Minibinder variants against a Mucoromycota phosphatidylethanolamine-binding protein

Target sequence: MPLVTSDQAIESALRSDGIIPDIIDSIHQTTLLDVSFGDGKDVTLGNTLAVSETQHTPRVTFMSENPSDKYTLIMTDPDAPSRNEPRMREYRHWIVTNLSGSSPTEFAPSNLSQGTELTSYMGPAPPRGTGPHRYVFLLYKQSHGTNVDTLQQSLSSDRPGFRAKQFSSHGQLELVGANYFFAENK

Starting binder, 69 residues: MSKKEIKLIMYIIFELYLMYAEALKHNEDPDEEFKELLKDVPEDDKELYKKLYKKIKEMFEKRRKRRRR

A model of the two together, with the target as the first chain:
Amino acid sequence: MPLVTSDQAIESALRSDGIIPDIIDSIHQTTLLDVSFGDGKDVTLGNTLAVSETQHTPRVTFMSENPSDKYTLIMTDPDAPSRNEPRMREYRHWIVTNLSGSSPTEFAPSNLSQGTELTSYMGPAPPRGTGPHRYVFLLYKQSHGTNVDTLQQSLSSDRPGFRAKQFSSHGQLELVGANYFFAENK
Amino acid sequence: MSKKEIKLIMYIIFELYLMYAEALKHNEDPDEEFKELLKDVPEDDKELYKKLYKKIKEMFEKRRKRRRR
């Protein structure tokens, strides 16, 4: 008998590292969000990865109960320029919409090239001497009312000052998964 | 496969993934953690758990291969 459900374990980690409430208010996670940079460099709920290991687009895997559902993936850093003085919170690093999940029997990576990239991947670039930054992946299920053009129009031309909570609310996006790692430029 | 079966498989994969990742984070043997988890699984479900664990293990082991230099 498991002592803690998977969604409780995720929520506990997010609260422990302040992602709740710094980025999101709550989560009812219903799917795995697996993120891997390859060569054993996996995102595992608050581990540390090197800046150099994370400069390329990761492989992303998540399961979808209904194969017709579409998903939005966001990568965001709430700690720009530092966690102590996050004047640029949040810095958006990646936004891809219209992603499909894997069937549970295949457990295959999402085909990122079939998605619509609203913000191209930018790897972690924490300023030297600013301490660890949280690099947070958020997975949202899109609703029937989600309009990608409207979402694109809501984004500023620059990456700072992003608010994942406001963006997702505007797009009628349902938060279903999260994962994160720390990276630092000493 | 029914919707109920799909949901069950997704929950088991999610649970096994988290267990495996946590074991690696703490330098523990995921196989030993799985053995302990399996003790609490109903007998009728144990073969499904073993099958799904094999998939999770293969995924993590594939990622841990070193590049040839």

The binder's first and third helices cover a site made largely of target loops and strands. It includes nonpolar Ile10, Leu32, Met63, Pro104 and Phe107, and acidic Asp34, Asp42 and Glu65. All structures and binding changes here are computed, not measured. Each variant is built on and compared with the reference, the best design so far, which is initially the starting binder.

1. With F14M+K55I+I56L, predicted binding is essentially untouched, and the reference stays. In helix 1, Met14 keeps the old phenylalanine's contacts with target Thr31 and Leu32 but leaves Ser6 and Ile10. In helix 3, Leu56 packs against target Phe107 as isoleucine does, suggesting that either aliphatic shape serves.

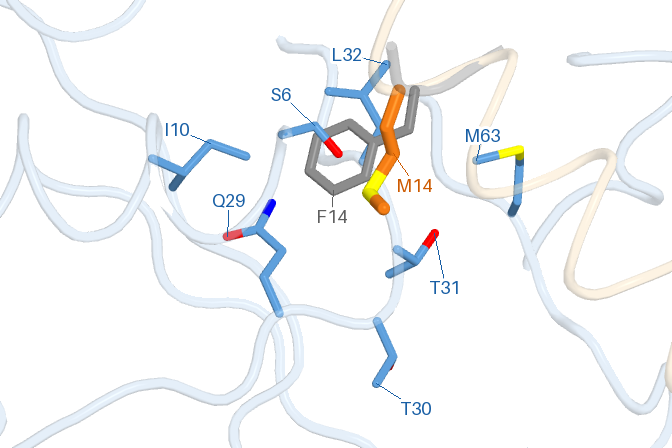
F14M beside target Ile10, Thr31 and Leu32, with the old side chain gray, the new one orange and target residues blue. Each close-up shows one of several predicted models, with close polar atoms joined by dashes; the text goes by what most predictions agree on, which may be fewer bonds.

2. Predicted affinity for M1A+F14Y+F60Y+R64M goes down. Tyr14 keeps much of the phenylalanine's packing and adds a hydrogen bond to target Thr30, while the other swaps affect only glancing contacts. The contacts offer no clear cause for the drop.

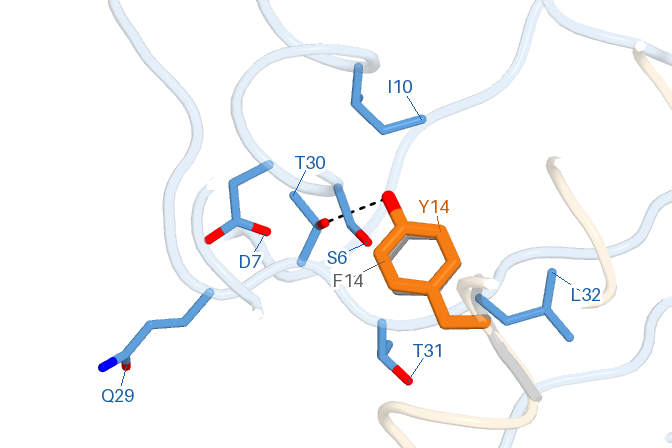
F14Y with target Ser6, Ile10, Thr30 and Leu32.

3. For I6V, modelled binding is on par with the reference. The shorter helix 1 side chain still rests on target Glu65 and also meets Pro104, so isoleucine's extra carbon appears dispensable.

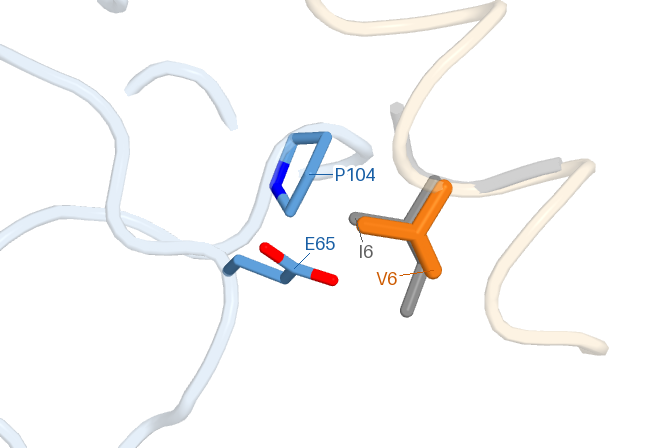
I6V with target Glu65 and Pro104.

4. The A21M swap enhances predicted affinity and gives a new reference. Alanine at this helix 1 position only grazes target Thr44, whereas methionine packs against Thr44 and Leu45. Its long, flexible side chain probably fills space beside this loop, outweighing a lost contact between binder Arg67 and target Asp39.

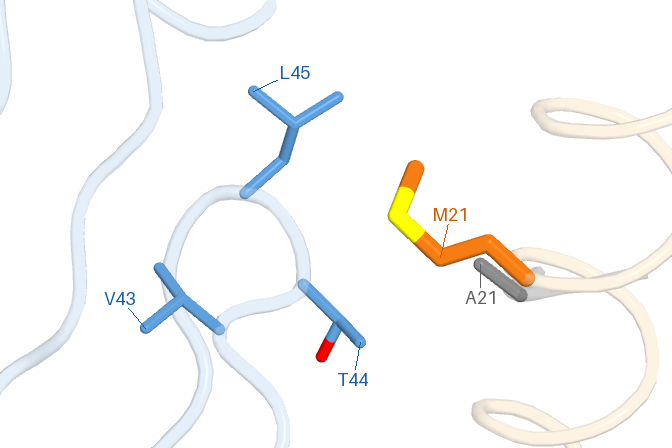
A21M with target Val43, Thr44 and Leu45.

5. With M1H+I6N+K7R+M21N, binding would probably be severely compromised. Asn6 hydrogen-bonds to the backbone of target Glu65 and Arg7 forms a salt bridge with its side chain, but Asn21 falls short of Leu45. Binder Met10 and Ile13 also lose target Ser64 and Pro104, respectively. The new polar bonds may not repay the lost packing.

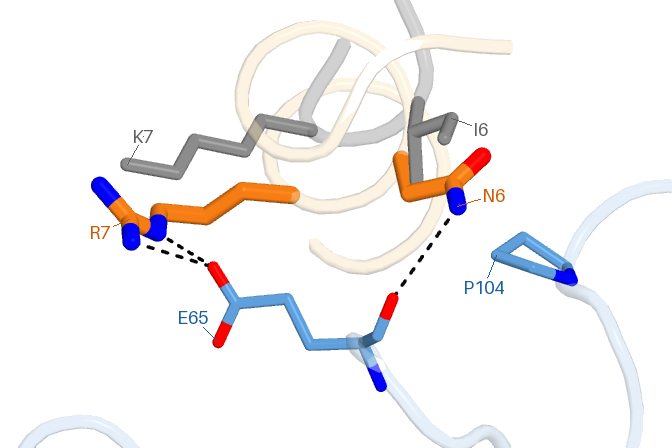
I6N and K7R with target Glu65 and Pro104.

6. Predicted affinity for I6A+K7L+R63L falls sharply, and the binder cannot be placed reliably, so its new contacts are unknown. In the reference, Ile6 and Lys7 lean on target Glu65, and Arg63 in helix 3 forms salt bridges with target Asp34 and Asp42. Leucine cannot supply that charge, a plausible but unisolated cause.

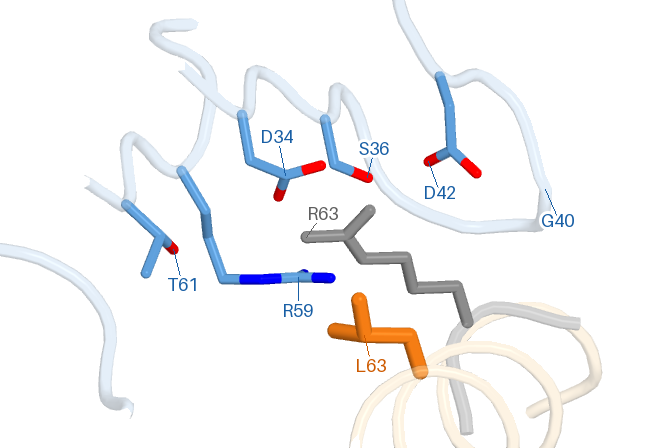
R63L with target Asp34, Ser36 and Asp42.

7. For R63K, computed binding matches the reference, which stays. Lysine keeps the salt bridges to target Asp34 and Asp42 while giving up Ser36. Positive charge seems to matter more here than arginine's particular shape.

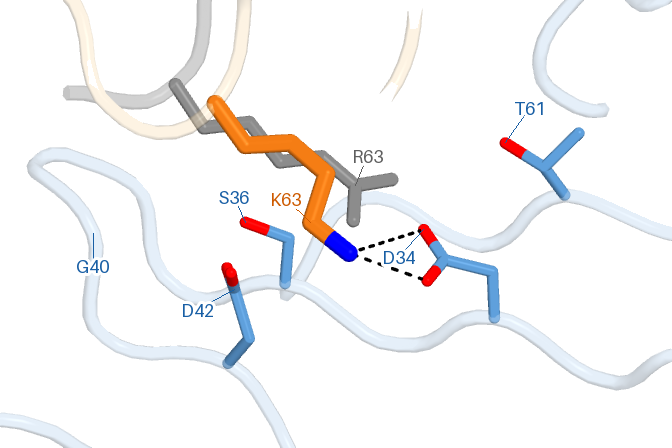
R63K with target Asp34, Ser36 and Asp42.

8. The K3E+I13A+Y17H swaps, all in helix 1, reduce predicted affinity. Glu3 puts a negative charge near target Glu65, where lysine offers a positive one. Ala13 loses target Pro104, while His17 keeps tyrosine's packing on Leu32 and hydrogen bond to Asp34. Charge repulsion is a possible explanation.

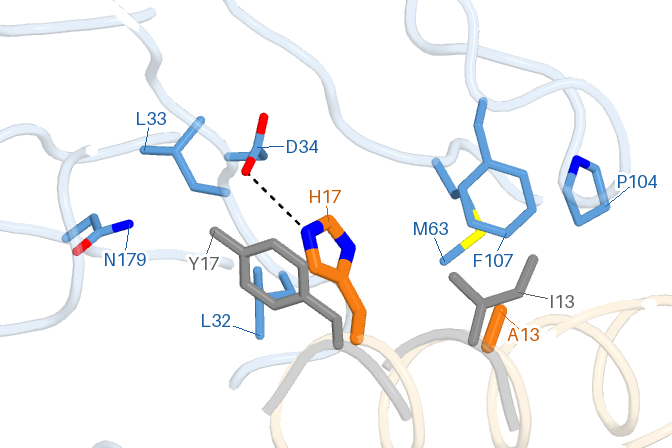
Y17H and I13A with target Leu32, Asp34, Met63 and Phe107.

9. With I13A+F14L+E22Y, binding would probably improve, and this becomes the reference. Ala13 still touches target Met63 and Phe107, Leu14 covers much the same surface as phenylalanine, and Tyr22 reaches Leu45, where glutamate has no lasting contact. Binder Met10 and Leu18 gain target Thr31 and Ile10, respectively. The helix may sit more snugly, though no single swap can be credited.

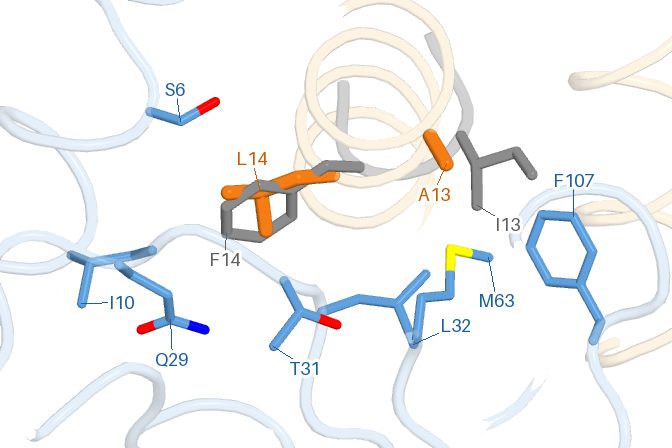
F14L and I13A with target Ile10, Leu32, Met63 and Phe107.

10. Predicted affinity for K3R+K7G+A13Y+K25Y drops steeply. Gly7 loses target Glu65, and glycine tends to destabilize helices. Tyr25 gives up lysine's hydrogen bonds to the backbone of target Thr44 and Leu45, while Tyr13 adds bulk at Met63 and Phe107 without finding new partners. Any of these could contribute.

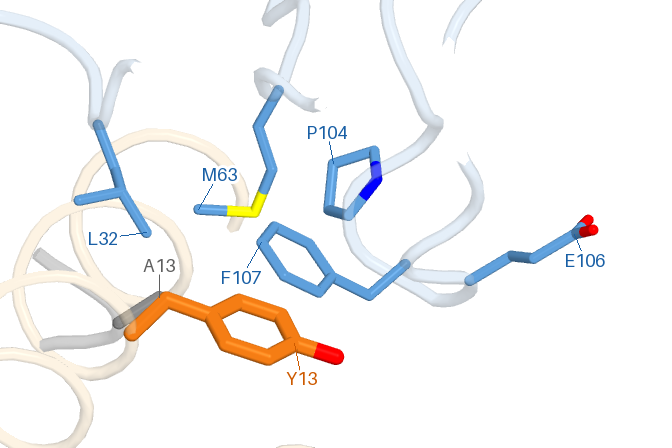
A13Y with target Leu32, Met63 and Phe107.

11. For E36K, expected binding is level with the reference. Neither side chain at this helix 2 position makes steady contact with the target, which probably explains why reversing the charge matters so little.

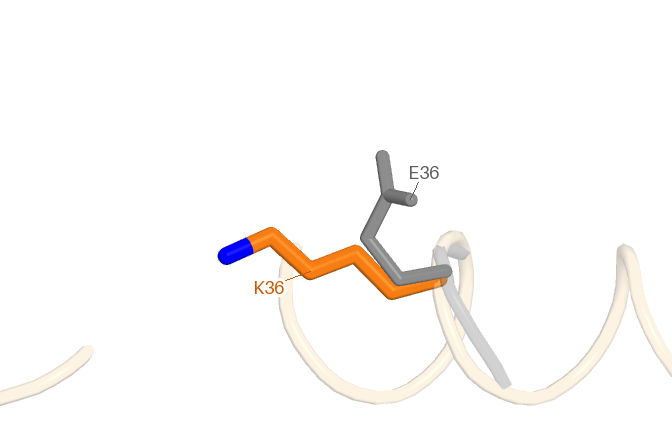
E36K, with no target residue near enough to be drawn.

12. The L18V swap is neutral for predicted affinity and is not kept. Valine retains leucine's helix 1 contacts with target Ser6 and Ile10, and small gains and losses elsewhere appear to cancel.

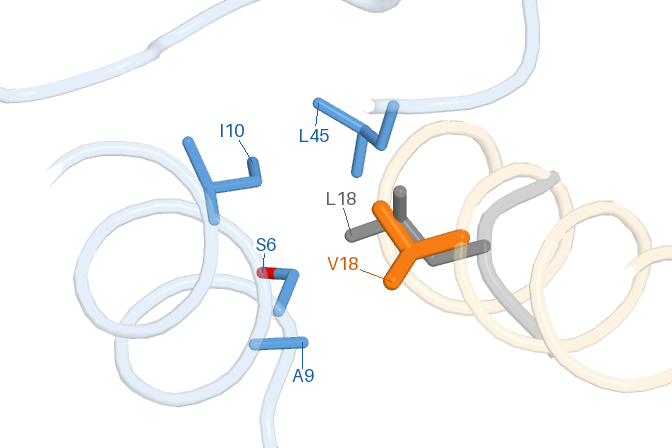
L18V with target Ser6, Ile10 and Leu45.

13. With L18Y+M21Q+K55R, binding would probably be compromised. Tyr18 gains a hydrogen bond to target Gln29, and Gln21 and Arg55 bond to the backbones of Val43 and Thr105. However, binder positions 21 and 22 lose target Leu45, which Tyr18 now touches, and binder Leu14 loses Ile10. Rearranged nonpolar packing may cost more than the hydrogen bonds return.

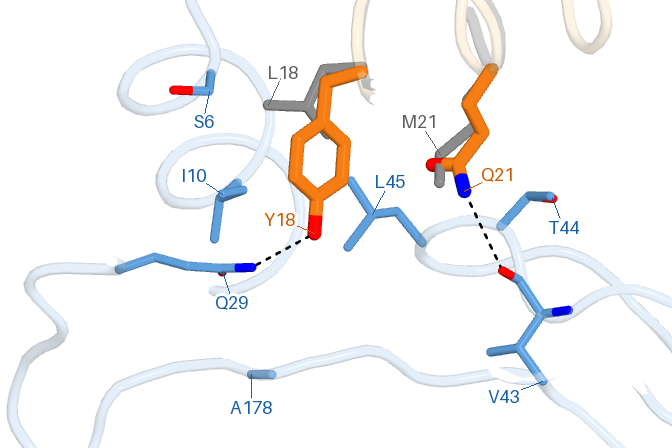
L18Y and M21Q with target Gln29, Val43, Thr44 and Leu45.

14. Predicted affinity for M10Y goes down a long way. In helix 1, Met10 nestles among target Thr31, Met63, Ser64, Glu65 and Pro104. Tyrosine adds a hydrogen bond to the Ser64 backbone but loses Thr31, and binder Ile9 loses target Thr105. The contacts change only modestly, but a rigid ring probably fits this spot less well than a flexible chain.

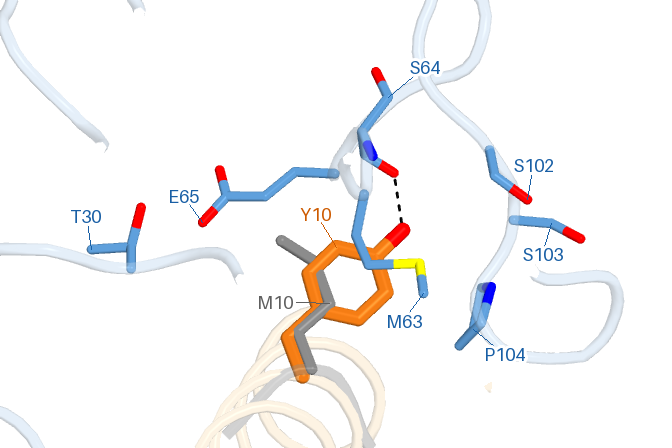
M10Y with target Met63, Ser64, Glu65 and Pro104.

15. For K25R+I56L+M59R, modelled binding is weaker than that of the reference. Arg25 keeps the hydrogen bond to target Leu45 but loses Thr44, and Leu56 only brushes Phe107. Arg59 leaves methionine's partner, target Asp34, for Phe107 and Pro109. Since I56L also appears in the neutral variant 1, the arginines are likelier causes.

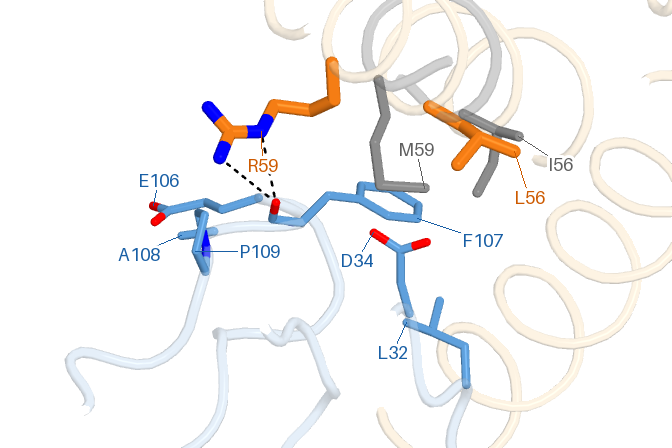
M59R and I56L with target Asp34, Phe107 and Pro109.

16. The Y11K+E15D+Y17H+M19V swaps in helix 1 enhance predicted affinity and are carried forward. His17 preserves the contacts with target Leu32 and Asp34, Lys11 and Asp15 skim the target's N-terminal loop, and Val19 has no steady partner. Binder Lys25 gains target Gly46 and Asn47, and binder Phe60 gains Asp42, while Met21 and Tyr22 lose target Leu45. These shifts do not clearly explain the gain. Both I13A and Y17H now sit in an improved design, which points toward K3E as the liability in variant 8.

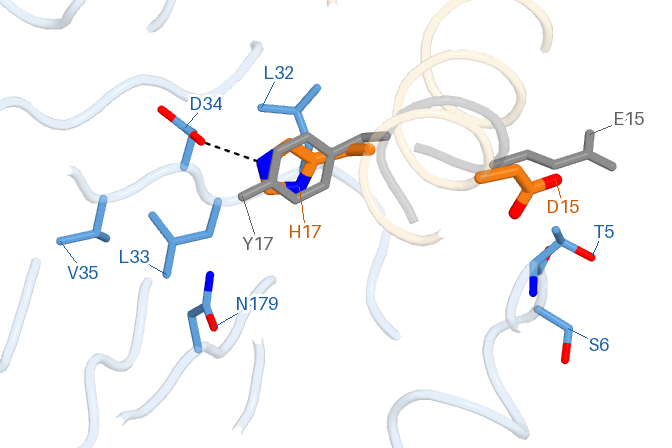
Y17H and E15D with target Ser6, Leu32 and Asp34.

17. With R63M, binding would probably suffer. Methionine loses the salt bridges to target Asp34 and Asp42 and the hydrogen bond to Ser36, and lies against Pro109 instead. Together with the neutral lysine swap, this argues that the acidic pair needs a positive partner.

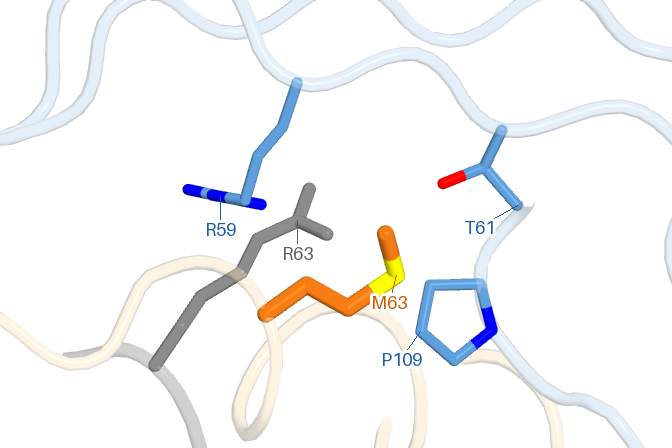
R63M with target Arg59, Thr61 and Pro109, the old binder laid onto the new pose.

18. Predicted affinity for A13M stays about the same. Methionine adds target Leu32 to alanine's contacts with Met63 and Phe107, but binder Met10 loses target Pro104, and binder Leu52 and Lys55 lose Phe107. The extra bulk seems to trade one set of contacts for another.

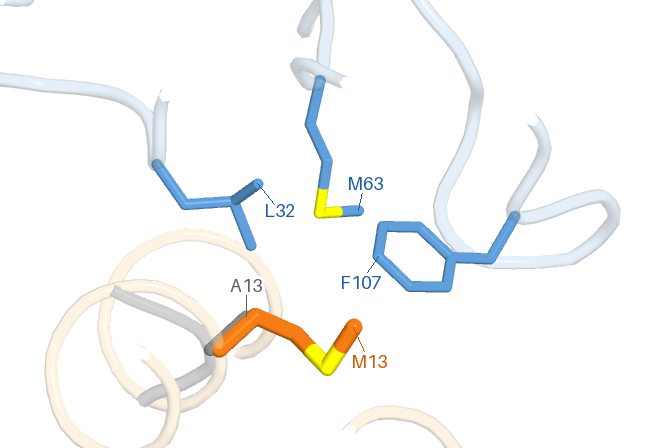
A13M with target Leu32, Met63 and Phe107.

The best design overall is variant 16, which carries Y11K+I13A+F14L+E15D+Y17H+M19V+A21M+E22Y. It is predicted to bind far better than the starting binder, and its interface is modelled with confidence.

Final sequence: MSKKEIKLIMKIALDLHLVYMYALKHNEDPDEEFKELLKDVPEDDKELYKKLYKKIKEMFEKRRKRRRR

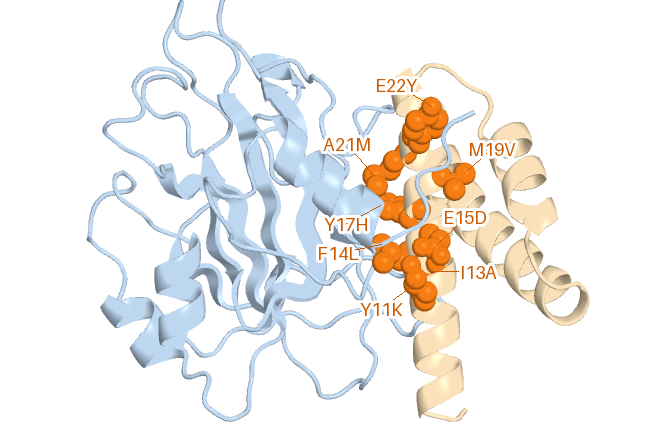
The final complex, with the target pale blue, the binder pale orange and side chains that differ from the start as orange spheres.

The predictions favor a largely nonpolar helix 1 face and a positive anchor on helix 3. Single swaps give the firmest guidance: flexible methionine at binder position 10 against target Met63 and Pro104, methionine rather than alanine at 21 against Thr44, and arginine or lysine at 63 against Asp34 and Asp42. Valine suffices at binder positions 6 and 18, and either alanine or methionine suits 13.

Less directly, they favor leucine at binder position 14 against target Leu32, a hydrogen-bonding ring at 17 beside Asp34, and lysines at 7 and 25 for Glu65 and the Leu45 backbone. Binder Leu52, Lys55 and Ile56 complete the interface around target Phe107.

The clearest things to avoid are tyrosine at binder position 10 and an uncharged side chain at 63. On evidence from combined swaps only, an acid near target Glu65 and polar amides at binder position 21 also look unfavorable. An added hydrogen bond is no guarantee of better predicted binding, especially when packing is lost to make it.